# Refining a nanobody against Aureispira outer membrane protein H

The target is outer membrane protein H from Aureispira, or possibly one domain of it: MKHLLLLLFSSVLLTTTAFGQQEKIGFFSSSKLVGLFPESQTVQSTIDKMSAEKQAVGTALENELKAKIQNFEKDKAGMAQILQESRIEEIRNLETKIQNYYATARKEIEDKRQELLKPVFEKVNAGIKKVAEKHKYTAIIDLDTGGQFLLYIDASRDMLELMKTELGLK

The starting binder is a 115-residue nanobody: QVQLQESGGGLVQAGGSLRLSCAASGSLGSLYTMTWYRQAPGKQREWVATMFMFGLALYASSVEGRFTLSRDNAKNTVYLQMNSLKPEDTAVYYCNLRLGNQQYWGQGTQVTVSS

Predicted structure:
């Protein structure tokens, strides 16, 4: 009687495992989802125009540099060494101007792209919260920034279609 | 933090050849200028050759036709091929890298041309 009750108590104890929440991890590509917004086409067109305008200025500066180099080659044979060095420094200064122009142009384009896409990013972030709450996700991984840490994930955890539905995207 | 390492200097007879290397640490891309200078004892440093950001090169009149710049982007290295060397080419050769507003210098490599 006493040993049978201990065995039954031990069996009940062994069968009372803690019921924890299952982790539900989803993933999708944020850049792929952002690309489906109609606004992304308009933003890309604006950025392409801005890039072309900045490249035209860069090309004009490069042509000025090439002309200065060609003129130095033509003039060099008649120059004293100190004059050659002065002309080389002028050319190097123009080259520095071109380098600084391209660095500034890249930053301006990226800043503009982020500015124009901000409303889209806000919609995506809100949609993530809604989909996660509705479908009980405990974590969501962005493939674009977090995918390098994924050695394996079940393809059924791809949330792209759920996100498209929530955001009204085709 | 670009660091430059020159190599390839040494002793050579007049008429001989040497190849100097200037290797840079890290990734440089294509938007830099590499310049060789030289300094003989008791003289001011003088410009020798410059490779500009598009791969165009300019040479001092004293070395044109004898010295040639080349670049190996995979190794981040610029070479100065020096042919038909003269005793007047004896100097410490320095490489200088200009990247935007930054300049970097190597330690120098000795070239000695005997008659």
């Amino acid at each position: 009687m006493k040993h049978l009750l201990l065995l039954l108590f031990s069996s009940v104890l062994l069968t009372t495992t803690a019921f924890g929440q299952q982790e539900k991890i989803g993933f999708f590509s944020s850049s792929k989802l952002v690309g489906l917004f109609p606004e992304s086409q308009t933003v890309q067109s604006t950025i392409d125009k801005m890039s072309a305008e900045k490249q035209a200025v860069g090309t004009a500066l490069e042509n000025e540099l090439k002309a200065k180099i060609q003129n130095f080659e033509k003039d060099k044979a008649g120059m004293a060494q100190i004059l050659q060095e002065s002309r080389i420094e002028e050319i190097r200064n123009l080259e520095t101007k071109i380098q600084n122009y391209y660095a500034t142009a890249r930053k301006e384009i990226e800043d503009k792209r982020q500015e124009l896409l901000k409303p889209v990013f806000e919609k995506v972030n809100a949609g993530i919260k809604k989909v996660a709450e509705k479908h009980k996700y405990t974590a969501i991984i962005d493939l674009d920034t977090g995918g390098q840490f994924l050695l394996y994930i079940d393809a059924s955890r791809d949330m792209l279609e759920l996100m498209k539905t929530e955001l009204g995207l085709k | 933090q670009v660091q430059l390492q020159e190599s390839g200097g040494g002793l050579v007879q007049a008429g001989g050849s040497l190849r100097l290397s200037c290797a840079a640490s890290g990734s440089l891309g294509s938007l830099y200028t590499m310049t060789w200078y030289r300094q003989a004892p008791g003289k001011q440093r003088e410009w020798v050759a410059t490779m500009f950001m598009f791969g165009l090169a300019l040479y001092a009149s004293s070395v044109e036709g004898r010295f040639t710049l080349s670049r190996d982007n995979a190794k981040n290295t610029v070479y100065l091929q020096m042919n038909s060397l003269k005793p007047e080419d004896t100097a410490v050769y320095y490489c200088n890298l200009r990247l935007g507003n930054q300049q970097y210098w190597g330690q120098g490599t000795q070239v000695t041309v005997s008659s």

Residues are numbered sequentially along each chain, not by an antibody scheme. All structures and binding effects here are computed predictions, not experimental measurements.

The site is helical. Target Leu65, Ile69, Phe72, Ile88, Ile91 and Ile98 offer hydrophobic surface, which the starting binder covers with framework Trp47 and the CDR2 residues Phe52, Met53, Phe54, Leu56 and Leu58. Alongside lie the target's polar Glu89, Arg92, Asn93, Glu95 and Gln99, which hydrogen-bond or pair charges with the binder's loops and framework. Each step mutates the best design so far and is judged against it.

## Step 1: N101D

In the presence of N101D, predicted binding appears essentially unaffected. Binder Asn101 in CDR3 hydrogen-bonds to target Asn100, and aspartate does the same. The two side chains are similar in shape and both accept hydrogen bonds, which may explain the tie. Asn101 stays.

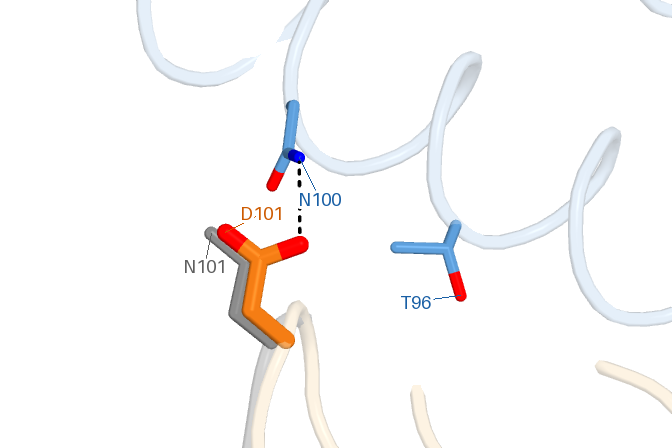
N101D beside target Thr96 and Asn100, with the old side chain in gray, the new one in orange and target residues in blue. Dashes in these pictures mark polar contacts in a single prediction; the text follows the consensus of the predictions, so the two can differ.

## Step 2: Y32L, F52Y, M53N and R98Q

Together, Y32L, F52Y, M53N and R98Q are predicted to strongly disfavor complex formation. Beforehand, binder Phe52 rests on target Ile69, Ile91 and Glu95, and binder Met53 on target Glu95 and Ile98. Binder Arg98 forms a salt bridge with target Glu89, while binder Tyr32 only grazes target Gln99.

The variant cannot be placed reliably, so its contacts are unknown. Making CDR2 more polar while removing a salt bridge is a plausible cause. The set is discarded.

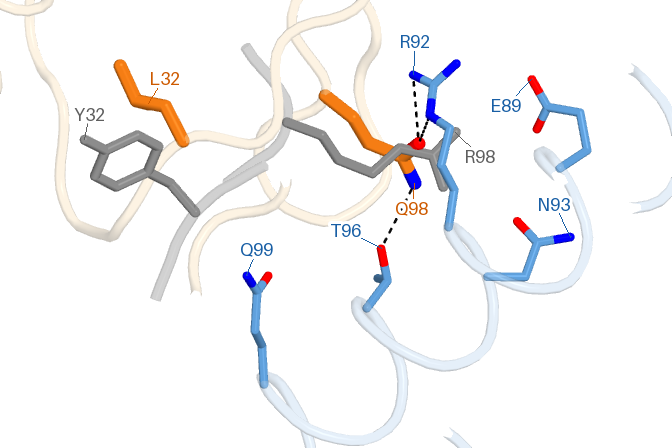
R98Q and Y32L with target Glu89, Arg92, Asn93, Thr96 and Gln99.

## Step 3: F52M, L56G, L99F and G100T

The set F52M, L56G, L99F and G100T falls far below the best design so far in predicted binding. No dependable pose emerges, leaving only the old contacts as clues. Binder Phe52 and Leu56 both cover target Ile69, and a flexible methionine and a glycine may cover it poorly. In CDR3, Leu99 brushes target Gln99 and the Gly100 backbone hydrogen-bonds to it, an arrangement that larger residues could disturb. None is kept.

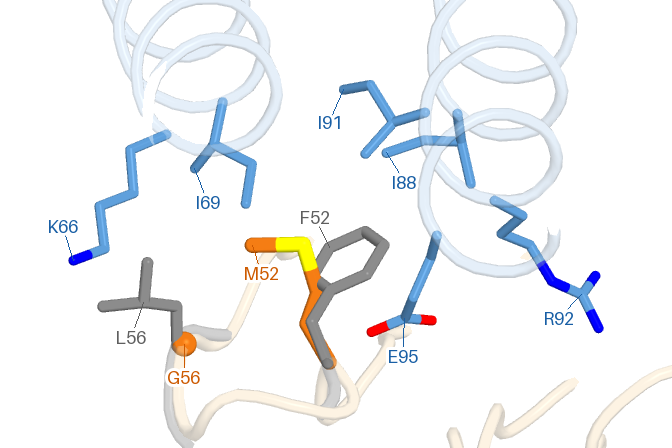
F52M and L56G overlaid on the earlier design's pose, near target Ile69, Ile88, Ile91 and Glu95.

## Step 4: F52Y, Y59I, R98K and Q103R

The computed effect of F52Y, Y59I, R98K and Q103R is highly unfavorable for binding, and the variant has no convincing placement. Tyrosine at binder position 52 could push a hydroxyl against target Ile69 and Ile91, and lysine at 98 could alter the pairing with target Glu89. Binder Tyr59 bonds to target Lys76 through its backbone, and binder Gln103 hardly reaches target Arg92. No single mutation can be blamed, and all are dropped.

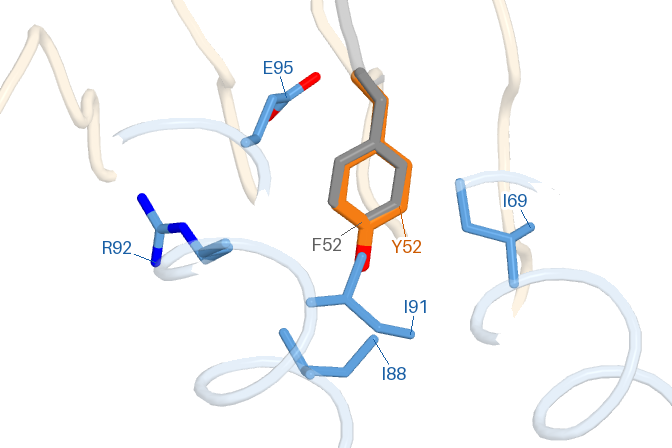
F52Y among target Ile69, Ile88, Ile91, Arg92 and Glu95.

## Step 5: T33S

With T33S, predicted binding appears enhanced. Binder Thr33 in CDR1 both presses against target Glu95 and hydrogen-bonds to it. Serine keeps the hydroxyl and the bond but gives up the packing.

Elsewhere, binder Thr35 now lies against target Arg92 and hydrogen-bonds to it, and binder Leu31 reaches target Tyr102. Removing a methyl group may let the neighboring residues settle closer. T33S is carried forward.

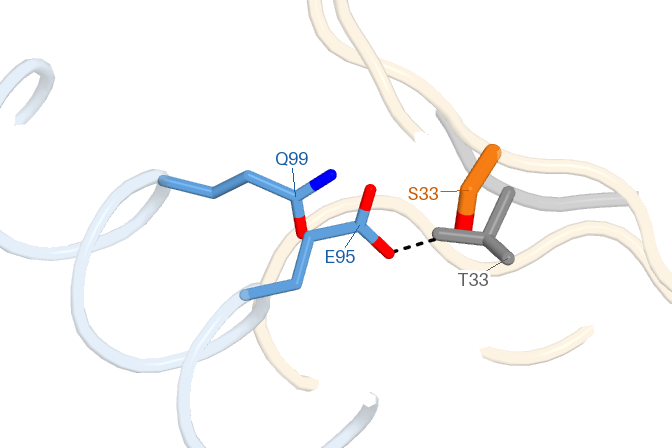
T33S beside target Glu95 and Gln99.

## Step 6: F52L

F52L is predicted to leave complex formation about the same. Leucine retains the ring's contacts with target Ile69, Ile91 and Glu95, though not Arg92, suggesting that this patch does not require an aromatic partner.

Binder Ser33 switches its hydrogen bond from target Glu95 to Arg92, and binder Tyr37 gains one to target Glu89, while binder Leu31 and Thr35 lose some packing. These exchanges seem to cancel, and the best design so far keeps Phe52.

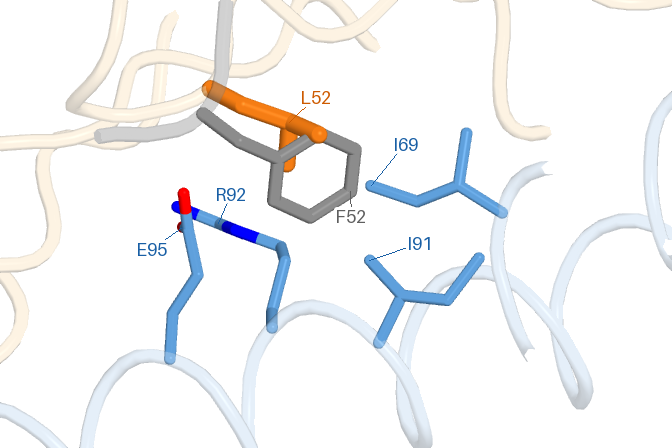
F52L with target Ile69, Ile91, Arg92 and Glu95.

## Step 7: Q103K

Q103K roughly matches the best design so far in predicted binding. Neither glutamine nor lysine at this CDR3 position holds a lasting contact with the target, so the added charge apparently has no partner. Gln103 stays.

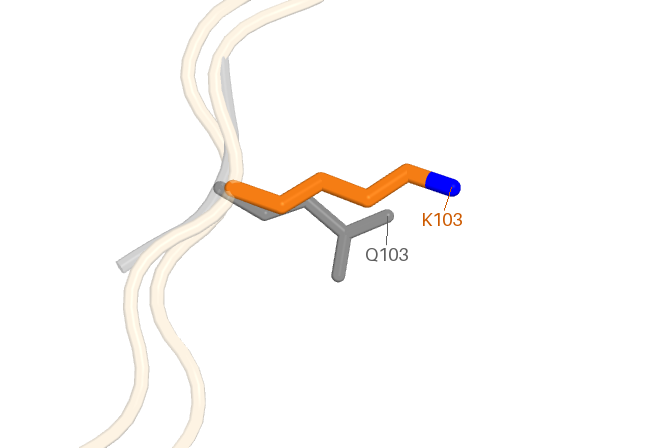
Q103K, with no target residue close enough to be drawn.

## Step 8: F52K, L58W, N96D and R98D

The modelled effect of F52K, L58W, N96D and R98D is very unfavorable for binding. There is no trustworthy pose, but the old contacts suggest hazards. Binder Lys52 would bring charge to target Ile69 and Ile91, and binder Trp58 might crowd the space leucine fills against target Ile69, Phe72, Glu73 and Ile88. Binder Asp98 could repel target Glu89, which arginine attracts. Binder Asp96 might still pair with target Arg92, as asparagine does, but its separate effect is unknown. The set is rejected.

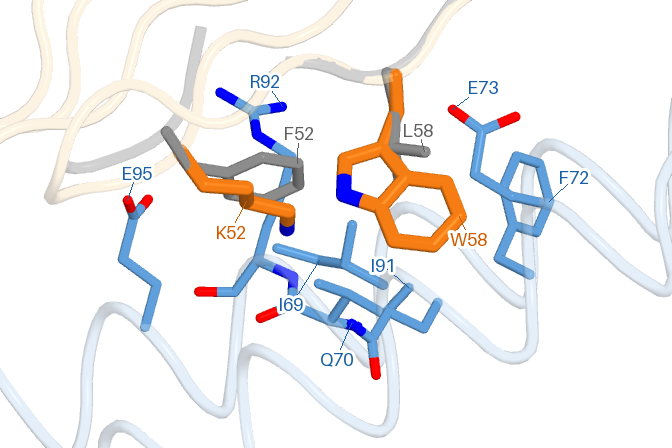
L58W and F52K overlaid on the earlier design's pose, near target Ile69, Phe72, Glu73 and Ile91.

## Step 9: L31S, F52L, L56K and R98K

In the presence of L31S, F52L, L56K and R98K, predicted binding appears enhanced. Yet the mutated residues mostly shed contacts. Binder Ser31 loses the packing on target Tyr102 and the backbone bond to Gln99, and binder Lys56 only skims target Ile69 and Glu73. Binder Lys98 loses the salt bridge to target Glu89 but lies along target Arg92 and Asn93, still hydrogen-bonding to the latter. Binder Leu52 covers target Ile69, Ile91 and Glu95.

Meanwhile, binder Ser33 leaves target Glu95 and engages Arg92 through both backbone and side chain, and binder Tyr37 trades its bond to target Arg92 for packing on Glu85. The interface may fit better overall, but the contacts do not clearly explain the gain. F52L alone is neutral in step 6, so credit goes to the combination, and all four are carried forward.

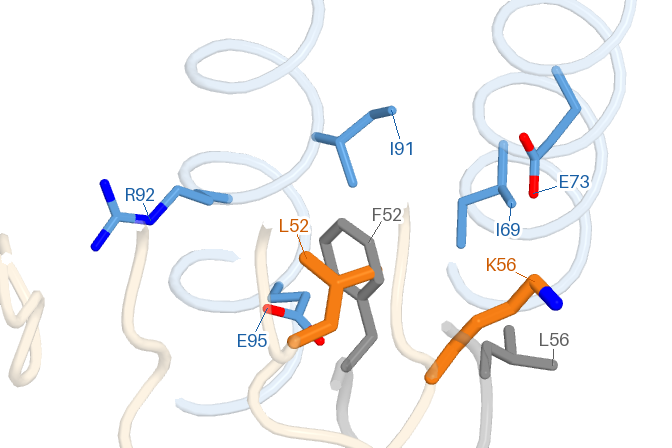
F52L and L56K with target Ile69, Glu73, Ile91, Arg92 and Glu95.

## Step 10: Y59A

Y59A is expected to leave complex formation largely unaffected. Binder residue 59 hydrogen-bonds to target Lys76 through its backbone, which alanine preserves, so the ring seems to add little at the interface. Tyr59 is retained.

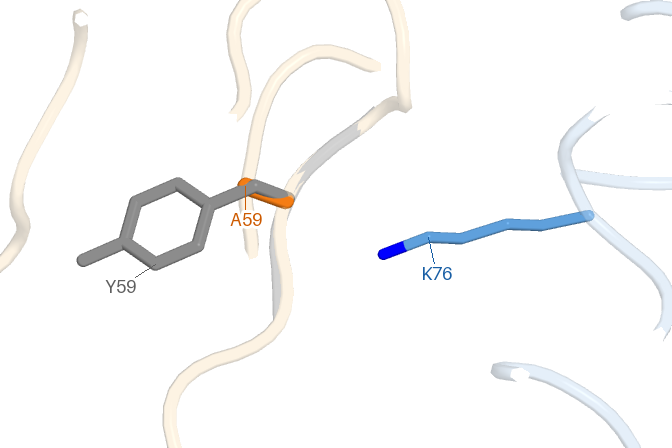
Y59A beside target Lys76.

## Step 11: S31L, S33N, K56R and K98N

The set S31L, S33N, K56R and K98N greatly underperforms the best design so far in predicted binding, and its placement is uncertain. Binder positions 31 and 56 have only glancing contacts beforehand, so suspicion falls more on the others. Binder Asn33 may not reproduce serine's bonding to target Arg92, and binder Asn98 may be too short to lie along target Arg92 and Asn93. Nothing is kept.

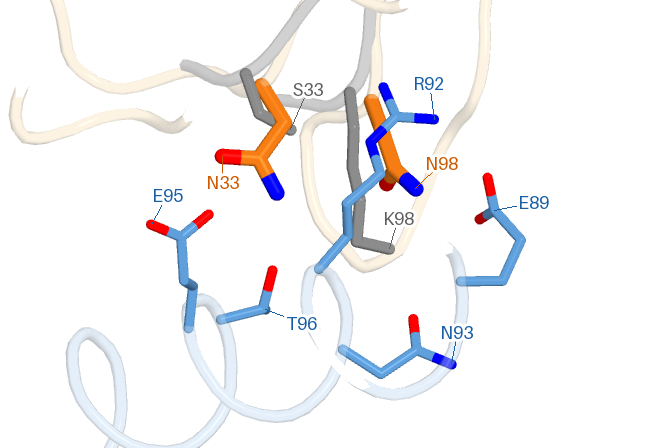
K98N and S33N overlaid on the earlier design's pose, near target Glu89, Arg92, Asn93 and Glu95.

## Step 12: L28I, S30D, Q102V and Q103N

The predicted effect of L28I, S30D, Q102V and Q103N is about neutral for binding. Binder positions 28, 30 and 102 make no persistent target contact before or after. The shorter Asn103 loses glutamine's hydrogen bond to target Glu89, apparently at little cost. The set is not adopted.

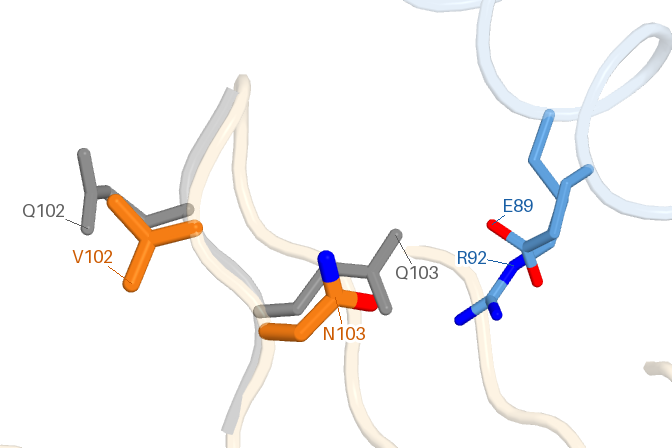
Q103N and Q102V with target Glu89 and Arg92.

## Step 13: Q103K

With Q103K on the current background, predicted binding appears little changed. Unlike in step 7, binder Gln103 now hydrogen-bonds to target Glu89, and lysine turns that into a salt bridge. Water competes for charged groups, which may explain why the new pair brings no clear gain. Gln103 stays.

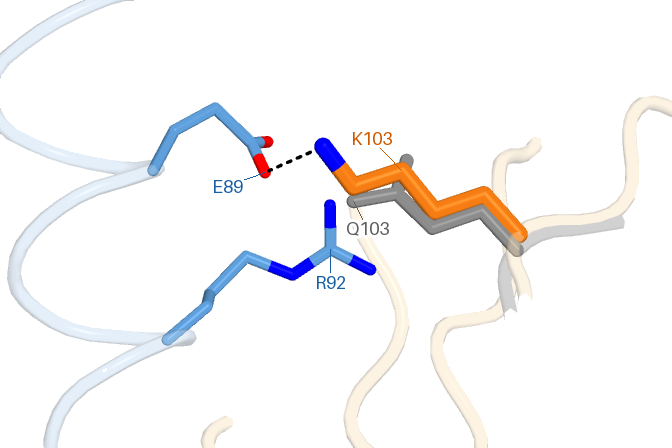
Q103K beside target Glu89 and Arg92.

## Step 14: M34W, L52V, L58E and G100L

M34W, L52V, L58E and G100L are predicted to sharply disfavor complex formation. The binder adopts a different pose. Its residue 52 leaves target Ile69, Ile91 and Glu95 for Gln55, while its Trp34 and Glu58 find no stable partner. Binder Leu100 lies on target Glu95, Ile98 and Gln99, replacing glycine's backbone bond to target Thr96.

In the old pose, binder Glu58 would face target Glu73, so repulsion may contribute to the move. The set is discarded.

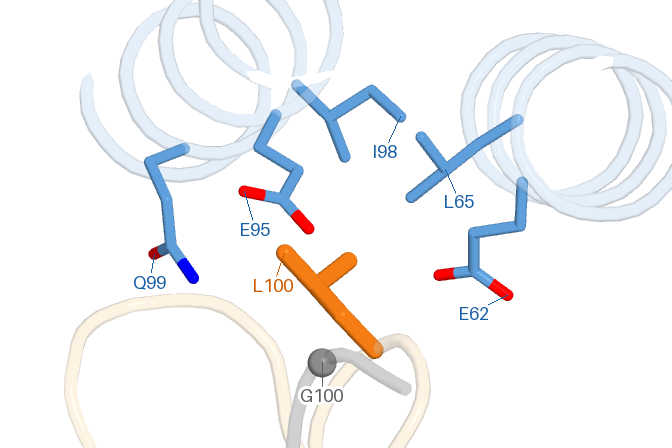
G100L with the earlier binder overlaid on the variant's pose, near target Leu65, Glu95, Ile98 and Gln99.

## Step 15: T35D

T35D underperforms the best design so far in predicted binding. The hydrogen bond from binder Thr35 to target Arg92 becomes a salt bridge, and binder Trp47, Leu58 and Ser61 gain contacts. However, binder Ser33 loses its backbone bond to target Arg92, and binder Tyr37 and Arg45 lose their hold on target Glu85. Aspartate may disturb the surrounding network or be costly to strip of water. Thr35 stays.

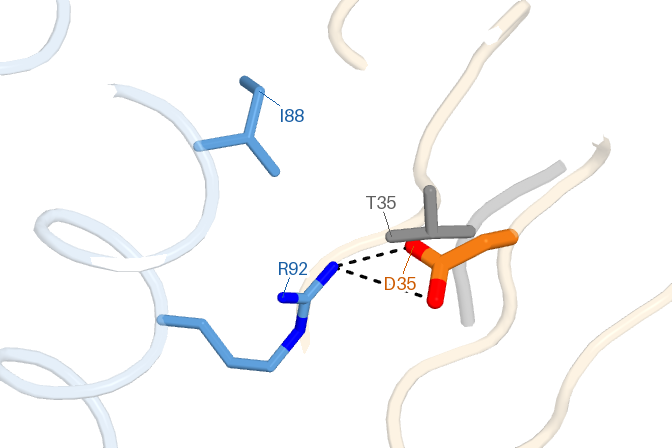
T35D beside target Ile88 and Arg92.

## Step 16: S30N, T50R, L58T and Y59R

The computed effect of S30N, T50R, L58T and Y59R is strongly unfavorable for binding. Binder Thr50 rests on target Ile88, whereas arginine forms a salt bridge with target Glu95 and presses against the like-charged Arg92. Binder Ser33 loses its bonds to that same target arginine, suggesting disruption around it.

Binder Thr58 replaces packing on target Glu73 with packing on Phe72 and hydrogen bonds to Glu73 and Lys76. Binder Arg59 keeps the backbone bond to target Lys76, and binder Asn30 just reaches target Gln99. The new contacts evidently do not compensate, and the set is dropped.

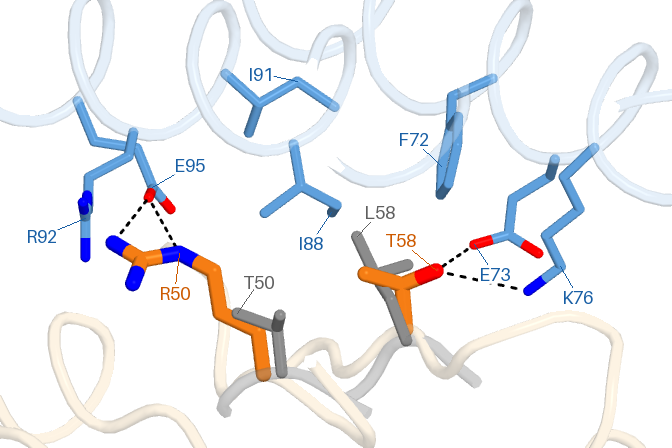
L58T and T50R with target Phe72, Glu73, Lys76, Ile88, Arg92 and Glu95.

## The resulting design

The best design overall carries L31S, T33S, F52L, L56K and R98K: QVQLQESGGGLVQAGGSLRLSCAASGSLGSSYSMTWYRQAPGKQREWVATMLMFGKALYASSVEGRFTLSRDNAKNTVYLQMNSLKPEDTAVYYCNLKLGNQQYWGQGTQVTVSS

Its predicted binding is far better than that of the start, although the modelled interface is only moderately confident.

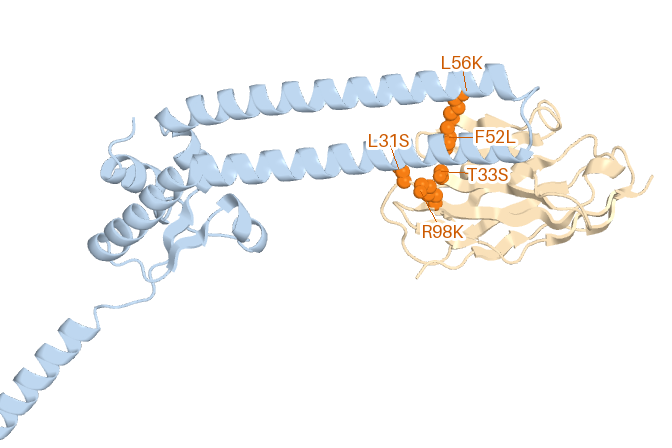
The final complex, with the target in pale blue, the binder in pale orange and side chains that differ from the start as orange spheres.

## What this target wants from a binder

The predictions favor small, neutral, polar residues around target Arg92, supplied by binder Ser33, Thr35 and Asn96. Single mutations give the clearest evidence: serine beats threonine at 33, and threonine beats aspartate at 35 despite the latter's salt bridge.

They also favor hydrophobic cover, with binder Trp47 on target Phe72 and Ile88, binder Phe54 on target Leu65 and Ile98, and leucine or phenylalanine at binder position 52 on target Ile69 and Ile91. The backbone at binder positions 53 and 54 holds target Glu95, while framework Arg45 and Glu64 pair with target Glu85 and Lys76. Apart from position 52, these roles rest mainly on modelled contacts. At binder position 98, the favored designs have a long lysine or arginine beside target Arg92 and Asn93.

The predictions caution against polar or charged residues at binder position 52, arginine at 50, replacing Leu58, and shorter neutral or acidic residues at 98, though each warning comes from grouped mutations. Alanine at 59, aspartate at 101 and lysine at 103 are tolerated without gain. A new salt bridge is best judged by what happens to the contacts around it.